The target is a bacterial HEPN domain-containing protein.

Target sequence: MTKYVPSKIELNGALDHIYYEISQLAMTMVESKNPIINNALVESRLIHVRALLDFFQKTNRTRSKGVELDDVLSSDYGFPAQQVGIPSEYQERLNKDLAHLTYSRSRRLPSDKPWPHDQVIVPVLKHACHFADHLISSYLPQNCPEKLNEWKGLADR

Starting minibinder sequence: FSFKFVVRQQIKFLESLLSSLPSSEKEKRKALKKAIKKLKKLEKSNGSEEDLEKAIRIYSDVLDFVQ

Predicted complex (target, then binder):
């Protein structure tokens, strides 16, 4: 079995992408009265949620033919994989409905199955805030101090 | 969570949009400036659930107007 071990350059570079995902999640907390635009915003927001859930919750990298792939995991920064706290109903919908054709997706009515911010988005932002606290205390001072101010801004309560 | 971070991202996006609008778009530019001012004031609040919903409403309404 071949393990993937990210380099310091890879770790520091991936922080910019993680920050981007969190920033995009915040920026897409928006509604549009145009239903086509609103559907696109919902889908974009959920893609960011899914990416961050994978980052925070996945314990092991994906393997293909005995080789670990290059998944970015929160545990790479010393922040253990753990559940973010989104209700299981919404996690199942993300796994089955996003970007896949399913019979449940085709039955969904706009008003029947919303993605409430307080249950789907806010828990991810809370977890991201705890991750930022961890980076500030345990990773960035020794490994990438030039990013401290940016992540302090994210953690600012 | 960081309510301040969320509102700062909203402001950042609106400021980017304002900078991209031609000077001839006077009403859209005025609406963006007004929304940014409201969001900057709201950024200093306690960040209650009501504050978050207010921020989302201000942000959504101005984006609907500009679009």
């Amino acid at each position: 079995m071949t393990k993937y071990v990210p380099s310091k350059i890879e770790l520091n570079g991936a922080l910019d992408h993680i920050y981007y995902e969190i920033s995009q999640l915040a920026m897409t907390m928006v509604e549009s009265k145009n239903p086509i635009i609103n559907n696109a915003l919902v889908e974009s927001r959920l893609i960011h949620v899914r990416a961050l859930l994978d980052f925070f919750q996945k314990t092991n990298r994906t393997r293909s033919k005995g080789v670990e792939l290059d998944d970015v995991l929160s545990s790479d920064y010393g922040f253990p994989a753990q559940q973010v706290g989104i209700p299981s109903e919404y996690q199942e919908r993300l796994n089955k409905d996003l970007a896949h054709l399913t019979y449940s997706r085709s039955r969904r009515l706009p008003s029947d199955k919303p993605w409430p911010h307080d249950q789907v988005i806010v828990p991810v932002l809370k977890h991201a805030c705890h991750f930022a606290d961890h980076l500030i205390s345990s990773y960035l001072p020794q490994n990438c101090p030039e990013k401290l101010n940016e992540w302090k801004g994210l953690a600012d309560r | 969570f960081s309510f301040k971070f969320v509102v700062r991202q909203q402001i950042k996006f609106l400021e980017s949009l304002l900078s991209s609008l031609p000077s001839s778009e006077k009403e859209k530019r005025k609406a963006l400036k007004k929304a940014i001012k409201k969001l900057k004031k709201l950024e200093k609040s306690n960040g209650s659930e009501e504050d978050l919903e207010k921020a989302i409403r201000i942000y959504s309404d101005v984006l609907d107007f500009v679009q």

All structures here were modelled, so every effect on binding should be read as a prediction, not a measurement.

The first step mutated the binder's Phe5 to Tyr and Arg8 to Trp, and was predicted to impair binding severely. In helix 1, Phe5 had nestled among the target's Tyr19, Ile22, Ser23, Ala26 and Leu154. Tyrosine lost Tyr19 and Ile22, perhaps because its hydroxyl suited this largely nonpolar patch poorly. Uncharged tryptophan could not replace the salt bridge from Arg8 to the target's Asp156. The starting design remained the running best.

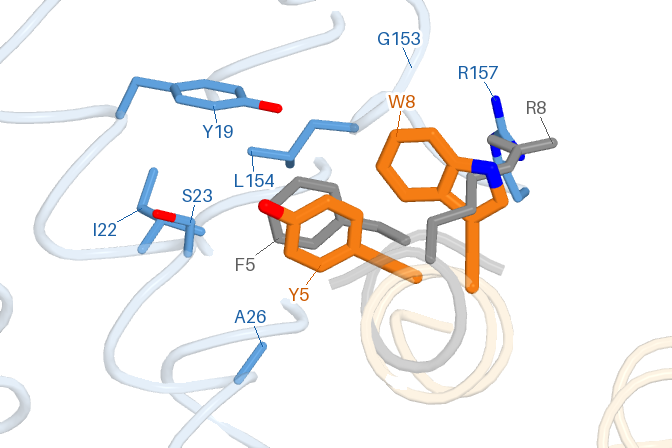
Phe5 to Tyr and Arg8 to Trp, with old side chains in gray, new ones in orange and target residues, including Tyr19, Ile22, Leu154 and Arg157, in blue. Only one of the repeated predictions is pictured each time, with dashes for its possible hydrogen bonds; the description keeps to bonds found in a majority of the models.

Mutating the binder's Ser2 to Gly, Gln10 to Asn and Tyr59 to Ser was predicted to improve binding. The new residues made only faint contacts, and hydrogen bonds from Ser2 and Tyr59 to the target's backbone disappeared, so the local changes do not explain the gain. The binder may have settled differently, since its Val6 now reached the target's Met29 and its Arg8 bonded to the backbone of the target's Gly153. This became the running best.

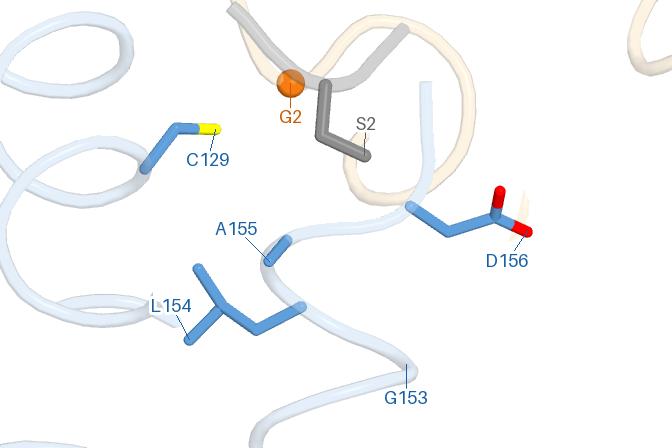
Ser2 to Gly, shown with the target's Cys129, Leu154 and Asp156.

With the binder's Phe1 mutated to Tyr, Lys12 to Tyr and Asp64 to Asn, the modelled interface deteriorated. Tyr1 kept the contacts with the target's Val122 and Lys126, and Tyr12 only grazed the target's Met27. In helix 3, Asn64 lost the hydrogen bond that aspartate had made to the target's Ser32. A neutral amide is generally a weaker acceptor than a carboxylate, which may have contributed. The mutations were dropped.

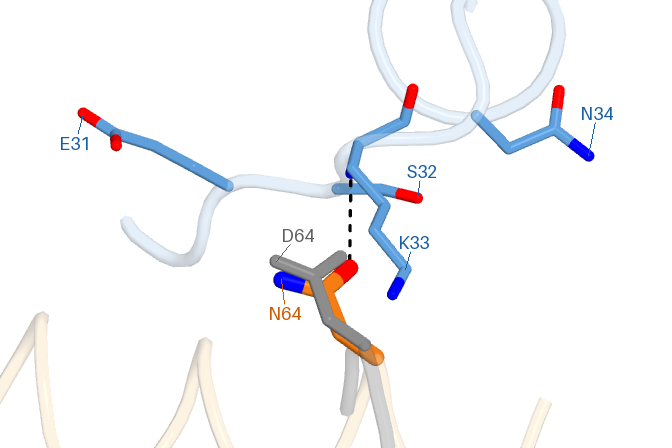
Asp64 to Asn beside the target's Glu31, Ser32, Lys33 and Asn34.

The next step, the binder's Ala55 to Lys, Val62 to Ala and Gln67 to Leu, was expected to enhance affinity. Lys55 reached from helix 3 to hydrogen-bond with the backbone of the target's Met29, which alanine could not do. At the binder's C-terminus, Leu67 turned a glancing contact with the target's Ile37 into hydrophobic packing. Position 62 had no lasting contact either way, while the binder's Asn10 gained bonds to the target's backbone at Ala26 and Met27. All three mutations entered the running best.

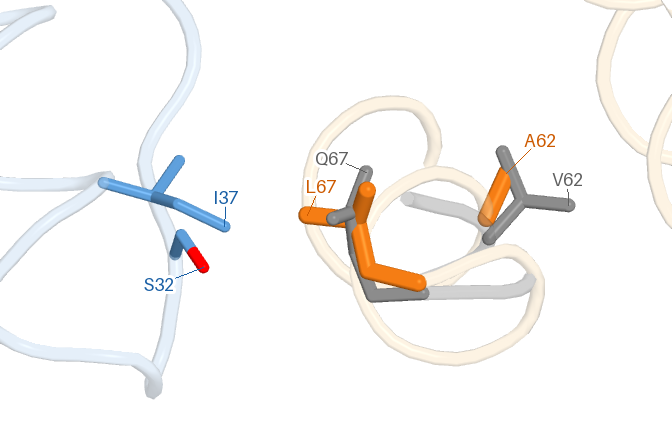
Gln67 to Leu and Val62 to Ala, with the target's Ser32 and Ile37.

Changing the binder's Phe1 to Glu, Phe13 to Leu and Leu52 to Asp was predicted to be strongly deleterious. Each weakened or removed a hydrophobic contact. Glu1 left the target's Val122 and Lys126, Leu13 hardly reached its Met27, and Asp52 let go of its Met29. Carboxylates are costly to take out of water, so they were probably poor partners for these surfaces. None was kept.

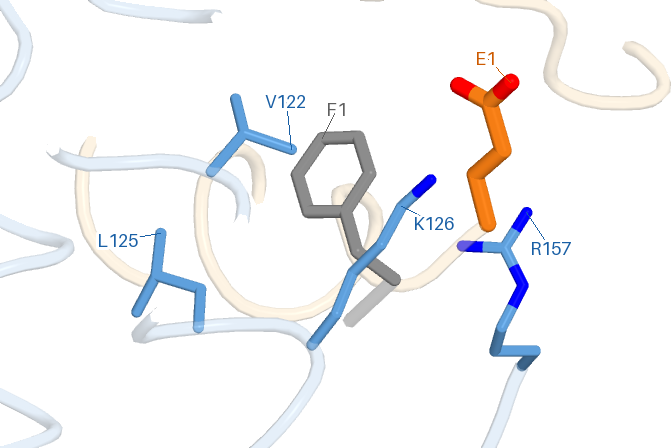
Phe1 to Glu, with the target's Val122, Leu125, Lys126 and Arg157.

A much poorer predicted binder came from mutating the binder's Phe1 to Trp, Phe5 to Glu and Arg8 to Gln. Trp1 added contact with the target's Leu125 and a backbone hydrogen bond with its Lys126. However, Glu5 retained only Leu154 from the target patch that phenylalanine had covered, and Gln8 lost the links to the target's Gly153 and Asp156. These losses plausibly outweighed the added contacts, and the running best stood.

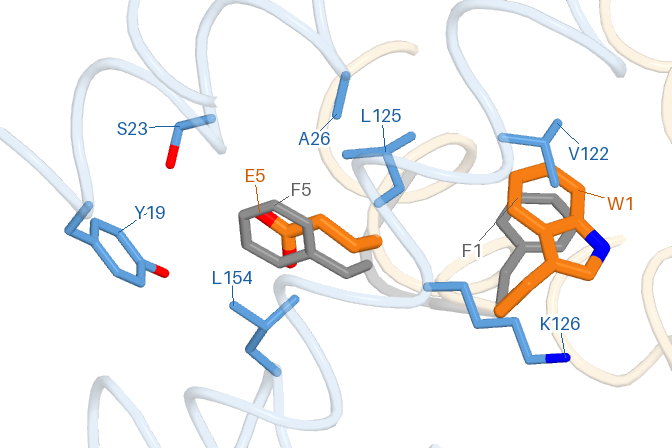
Phe5 to Glu and Phe1 to Trp, with the target's Tyr19, Val122, Leu125, Lys126 and Leu154.

Three mutations in the binder's helix 1, Val6 to Tyr, Gln9 to Asn and Phe13 to Trp, were expected to reduce affinity sharply. Tyr6 lost the target's Met29 and the shorter Asn9 lost its Ala26, although Trp13 added its Val30. Bulkier rings may have kept the helix from lying close, consistent with the binder's Asn10 losing its bond to the target's Ala26. The set was discarded.

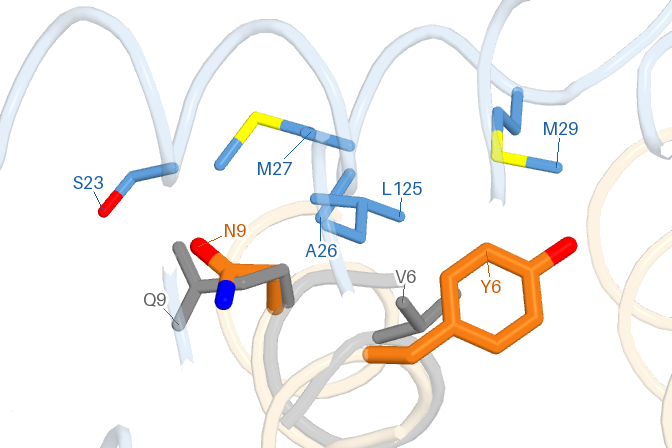
Gln9 to Asn and Val6 to Tyr near the target's Ala26, Met27 and Met29.

The modelled interface deteriorated greatly when the binder's Phe5 went to Met, Phe13 to Gln and Ser59 to Ala. Met5 shifted toward the target's Leu125 and Cys129, leaving Tyr19, Ser23 and Ala26, which suggests that a flexible chain could not stand in for the flat ring. Gln13 still touched the target's Met27, but with a more polar surface, and position 59 stayed marginal. Nothing was carried forward.

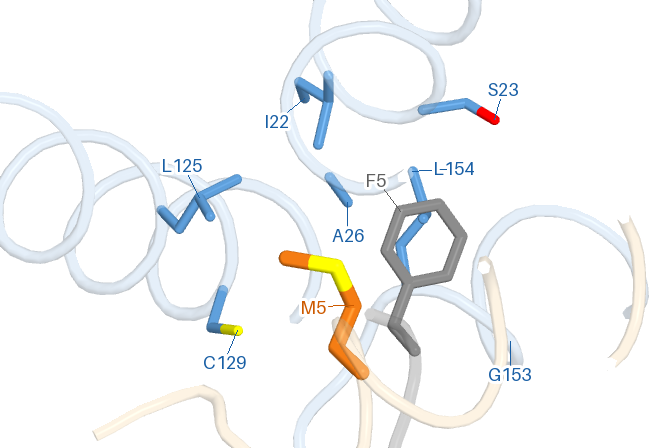
Phe5 to Met among the target's Ile22, Ser23, Ala26, Leu125, Cys129 and Leu154.

Mutating the binder's Gln9 to Glu, Leu52 to Phe and Asp64 to Arg was predicted to impair binding greatly. Glu9 gained a hydrogen bond to the target's Ser23, and Phe52 extended to its His117 and Val122. Arg64, though, lost the hydrogen bonds to the target's Ser32 and Lys33 and put a positive charge beside that lysine. Repulsion is a likely contributor, as is the cost of partly burying Glu9. The running best was unchanged.

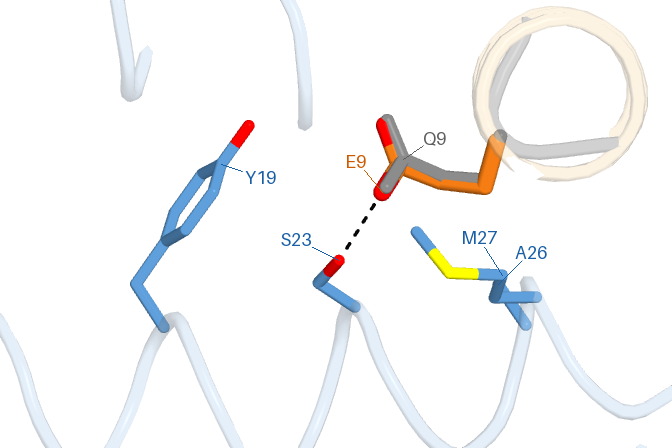
Gln9 to Glu, with the target's Tyr19, Ser23, Ala26 and Met27.

The combination of Phe1 to Asp, Gln9 to Tyr and Leu67 to Tyr in the binder was predicted to be highly deleterious. Tyr9 hydrogen-bonded to the target's Tyr19, and Tyr67 stayed on its Ile37. Asp1 lost the target's Val122 and only brushed Lys126, suggesting that a nearby opposite charge was no substitute for aromatic packing. These mutations were set aside.

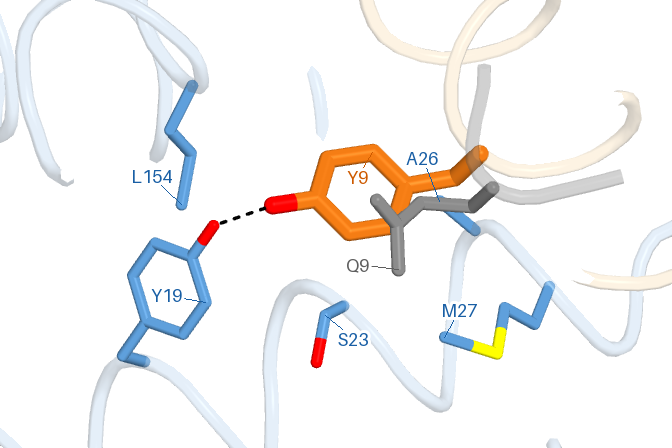
Gln9 to Tyr alongside the target's Tyr19, Ser23, Ala26 and Met27.

Exchanging the binder's Leu52 for Ile and Leu67 for Phe gave a poorer predicted binder. Isoleucine, which branches closer to the backbone, scarcely met the target's Met29, and the binder's Val6 lost that methionine too. Phe67 simply kept the contact with the target's Ile37. Looser packing around Met29 may have mattered more than a new salt bridge from the binder's Glu49 to the target's Lys126. Both leucines stayed.

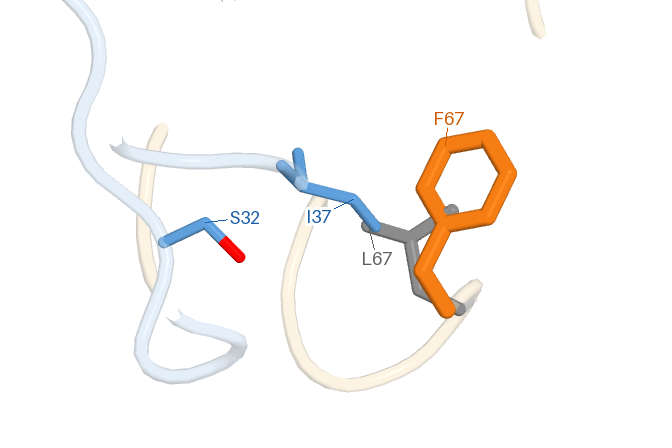
Leu67 to Phe near the target's Ser32 and Ile37.

Mutating the binder's Phe1 to Trp and Asn46 to Glu was predicted to be beneficial. The larger ring covered the target's Leu125 as well as Val122 and Lys126, and the backbone hydrogen bond with Lys126 appeared again, this time with the binder's Phe5 and Arg8 intact. The binder's Lys4 also bonded to the backbone of the target's Arg157. Loop position 46 made no lasting contact, so tryptophan offers the more direct explanation, though it was never tested alone. This design became the running best.

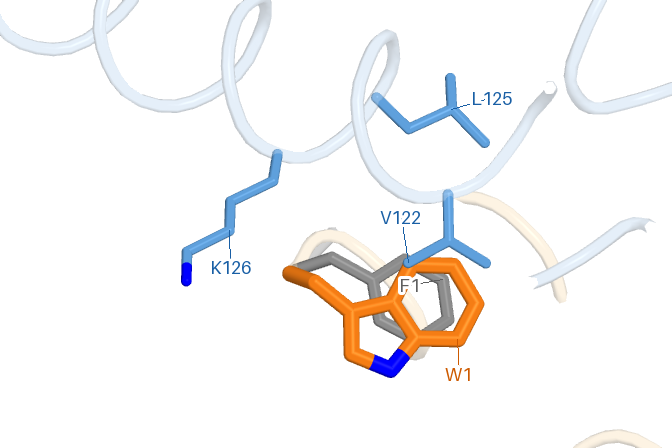
Phe1 to Trp with the target's Val122, Leu125 and Lys126.

The binder's Lys4 to Leu and Gln9 to His together were expected to reduce affinity. Leu4 still touched the target's Asp156 but lost Arg157, and offered no positive charge to this acidic chain end. His9 gained a hydrogen bond to the target's Ser23, while the binder's Arg8 lost its bond to the target's Gly153. A looser hold on the target's tail may explain the decline, and neither mutation was kept.

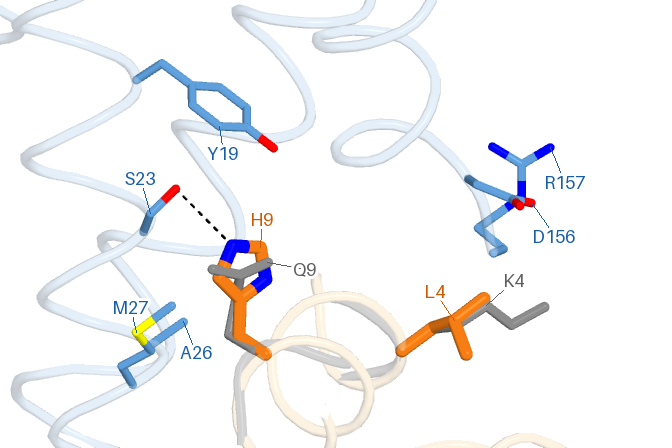
Gln9 to His and Lys4 to Leu, with the target's Ser23, Met27, Asp156 and Arg157.

Mutating the binder's Phe5 to Ile and Leu52 to Val was predicted to impair binding markedly. Ile5 picked up the target's Cys129 but lost Tyr19, Ile22 and Ser23, and Val52 barely reached the target's Met29. Both replacements were hydrophobic, so size and shape appeared to matter as well. The running best held.

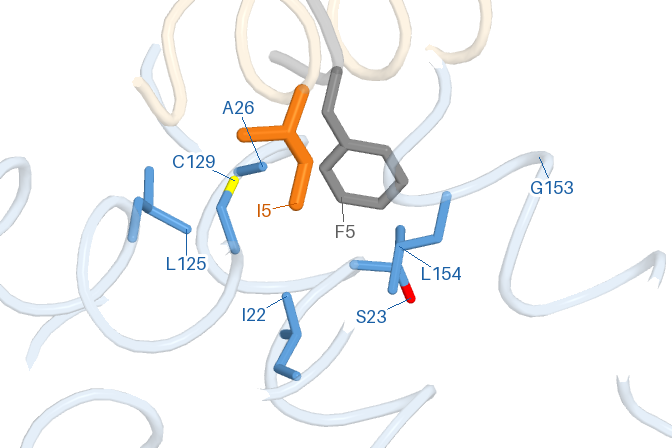
Phe5 to Ile amid the target's Ile22, Ser23, Ala26, Cys129 and Leu154.

After the binder's Arg8 was mutated to Lys, Asp64 to Glu and Leu67 to Phe, the modelled interface deteriorated. Lys8 preserved the bond to the target's Gly153 and the salt bridge to its Asp156. Glu64 kept its charge but lost the hydrogen bonds to the target's Ser32 and Lys33, probably because it was too long for that loop. Phe67 slipped off the target's Ile37. The mutations were not retained.

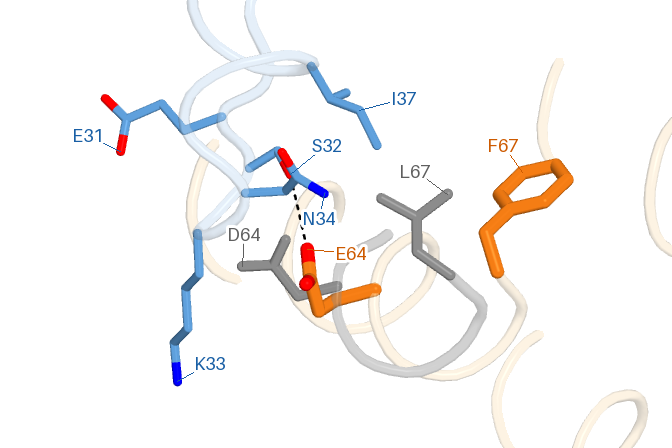
Asp64 to Glu and Leu67 to Phe, with the target's Ser32, Lys33 and Ile37.

Changing the binder's Val6 to Ile, Glu27 to Lys and Lys55 to Leu was predicted to be deleterious. Ile6 traded the target's Ala26 for Leu125, which the binder's Trp1 lost, hinting at competition for that surface. Leu55 had no side-chain donor for the backbone of the target's Met29. Position 27, in the binder's helix 2, stayed clear of the target. The running best remained.

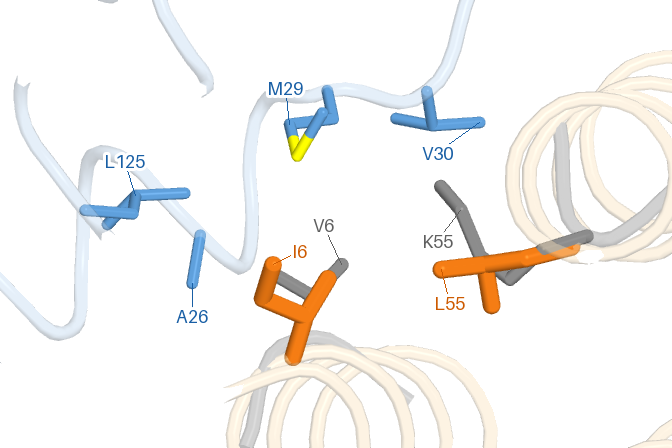
Val6 to Ile and Lys55 to Leu, with the target's Ala26, Met29, Val30 and Leu125.

Mutating the binder's Trp1 to Leu, Ile56 to Tyr and Asp64 to Asn was expected to reduce affinity substantially. The smaller Leu1 lost the target's Val122 and the backbone bond with Lys126. Tyr56 gave up isoleucine's contacts with the target's Glu31 and His117, and Asn64 again lacked the bond to its Ser32. Both ends of the interface seemed to loosen, and the set was dropped.

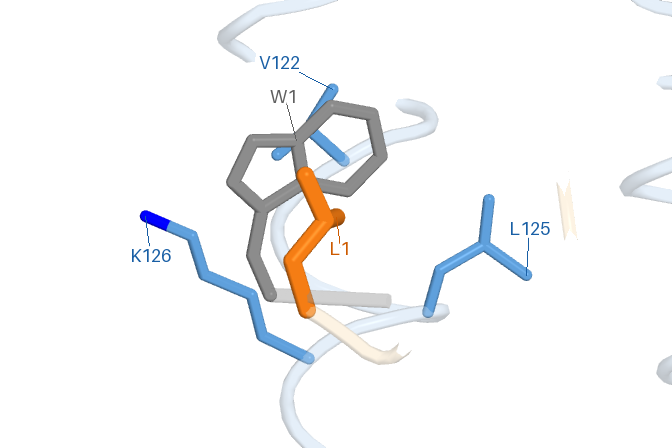
Trp1 to Leu beside the target's Val122, Leu125 and Lys126.

With the binder's Lys4 mutated to Glu, Gln9 to Tyr and Glu49 to Asp, the design was a far poorer predicted binder. Asp49 withdrew from the like-charged Asp118 of the target, but Glu4 created a similar conflict with its Asp156 and lost Arg157. Tyr9 again bonded to the target's Tyr19, while the binder's Phe5 lost Tyr19 and Ser23, perhaps crowded out. None of these was adopted.

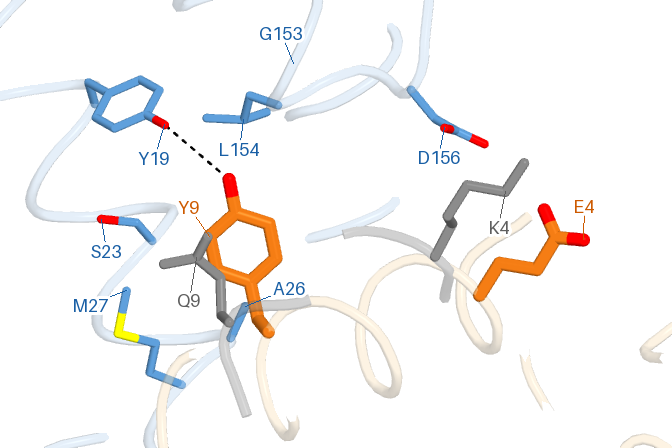
Gln9 to Tyr and Lys4 to Glu, with the target's Tyr19, Ser23, Met27 and Asp156.

The best design overall carried Phe1 to Trp, Ser2 to Gly, Gln10 to Asn, Asn46 to Glu, Ala55 to Lys, Tyr59 to Ser, Val62 to Ala and Gln67 to Leu. It was a far better predicted binder than the start, with a confidently modelled interface.

Its sequence: WGFKFVVRQNIKFLESLLSSLPSSEKEKRKALKKAIKKLKKLEKSEGSEEDLEKKIRISSDALDFVL

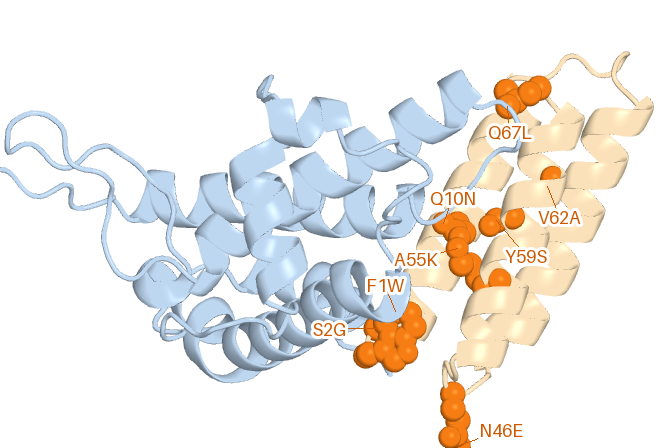
The whole final complex, with the target in pale blue, the binder in pale orange and side chains that differ from the start as orange spheres.

Because mutations always came in groups, the preferences at single positions are inferences. Near the binder's N-terminus, the predictions favor two aromatic anchors: Trp1 on the target's Val122, Leu125 and Lys126, and Phe5 in the patch running from its Tyr19 to Leu154. Beside these, they favor positive side chains, Lys4 and Arg8, facing the target's Asp156 and the neighbouring backbone.

Around the target's Ala26, Met27 and Met29, the predictions favor close packing by the binder's Val6, Gln9, Phe13 and Leu52, with Asn10 and Lys55 donating hydrogen bonds to the target's backbone. Farther along, they favor the binder's Ile56 against the target's Glu31 and His117, a short acidic Asp64 at its Ser32 and Lys33, and Leu67 on its Ile37.

The predictions argue against acids on the hydrophobic patches, like charges near the target's Asp156 or Lys33, and smaller or differently shaped residues at binder positions 5 and 52. Extra hydrogen bonds from binder position 9 never came with a predicted gain, so they should not be bought at the expense of the anchors.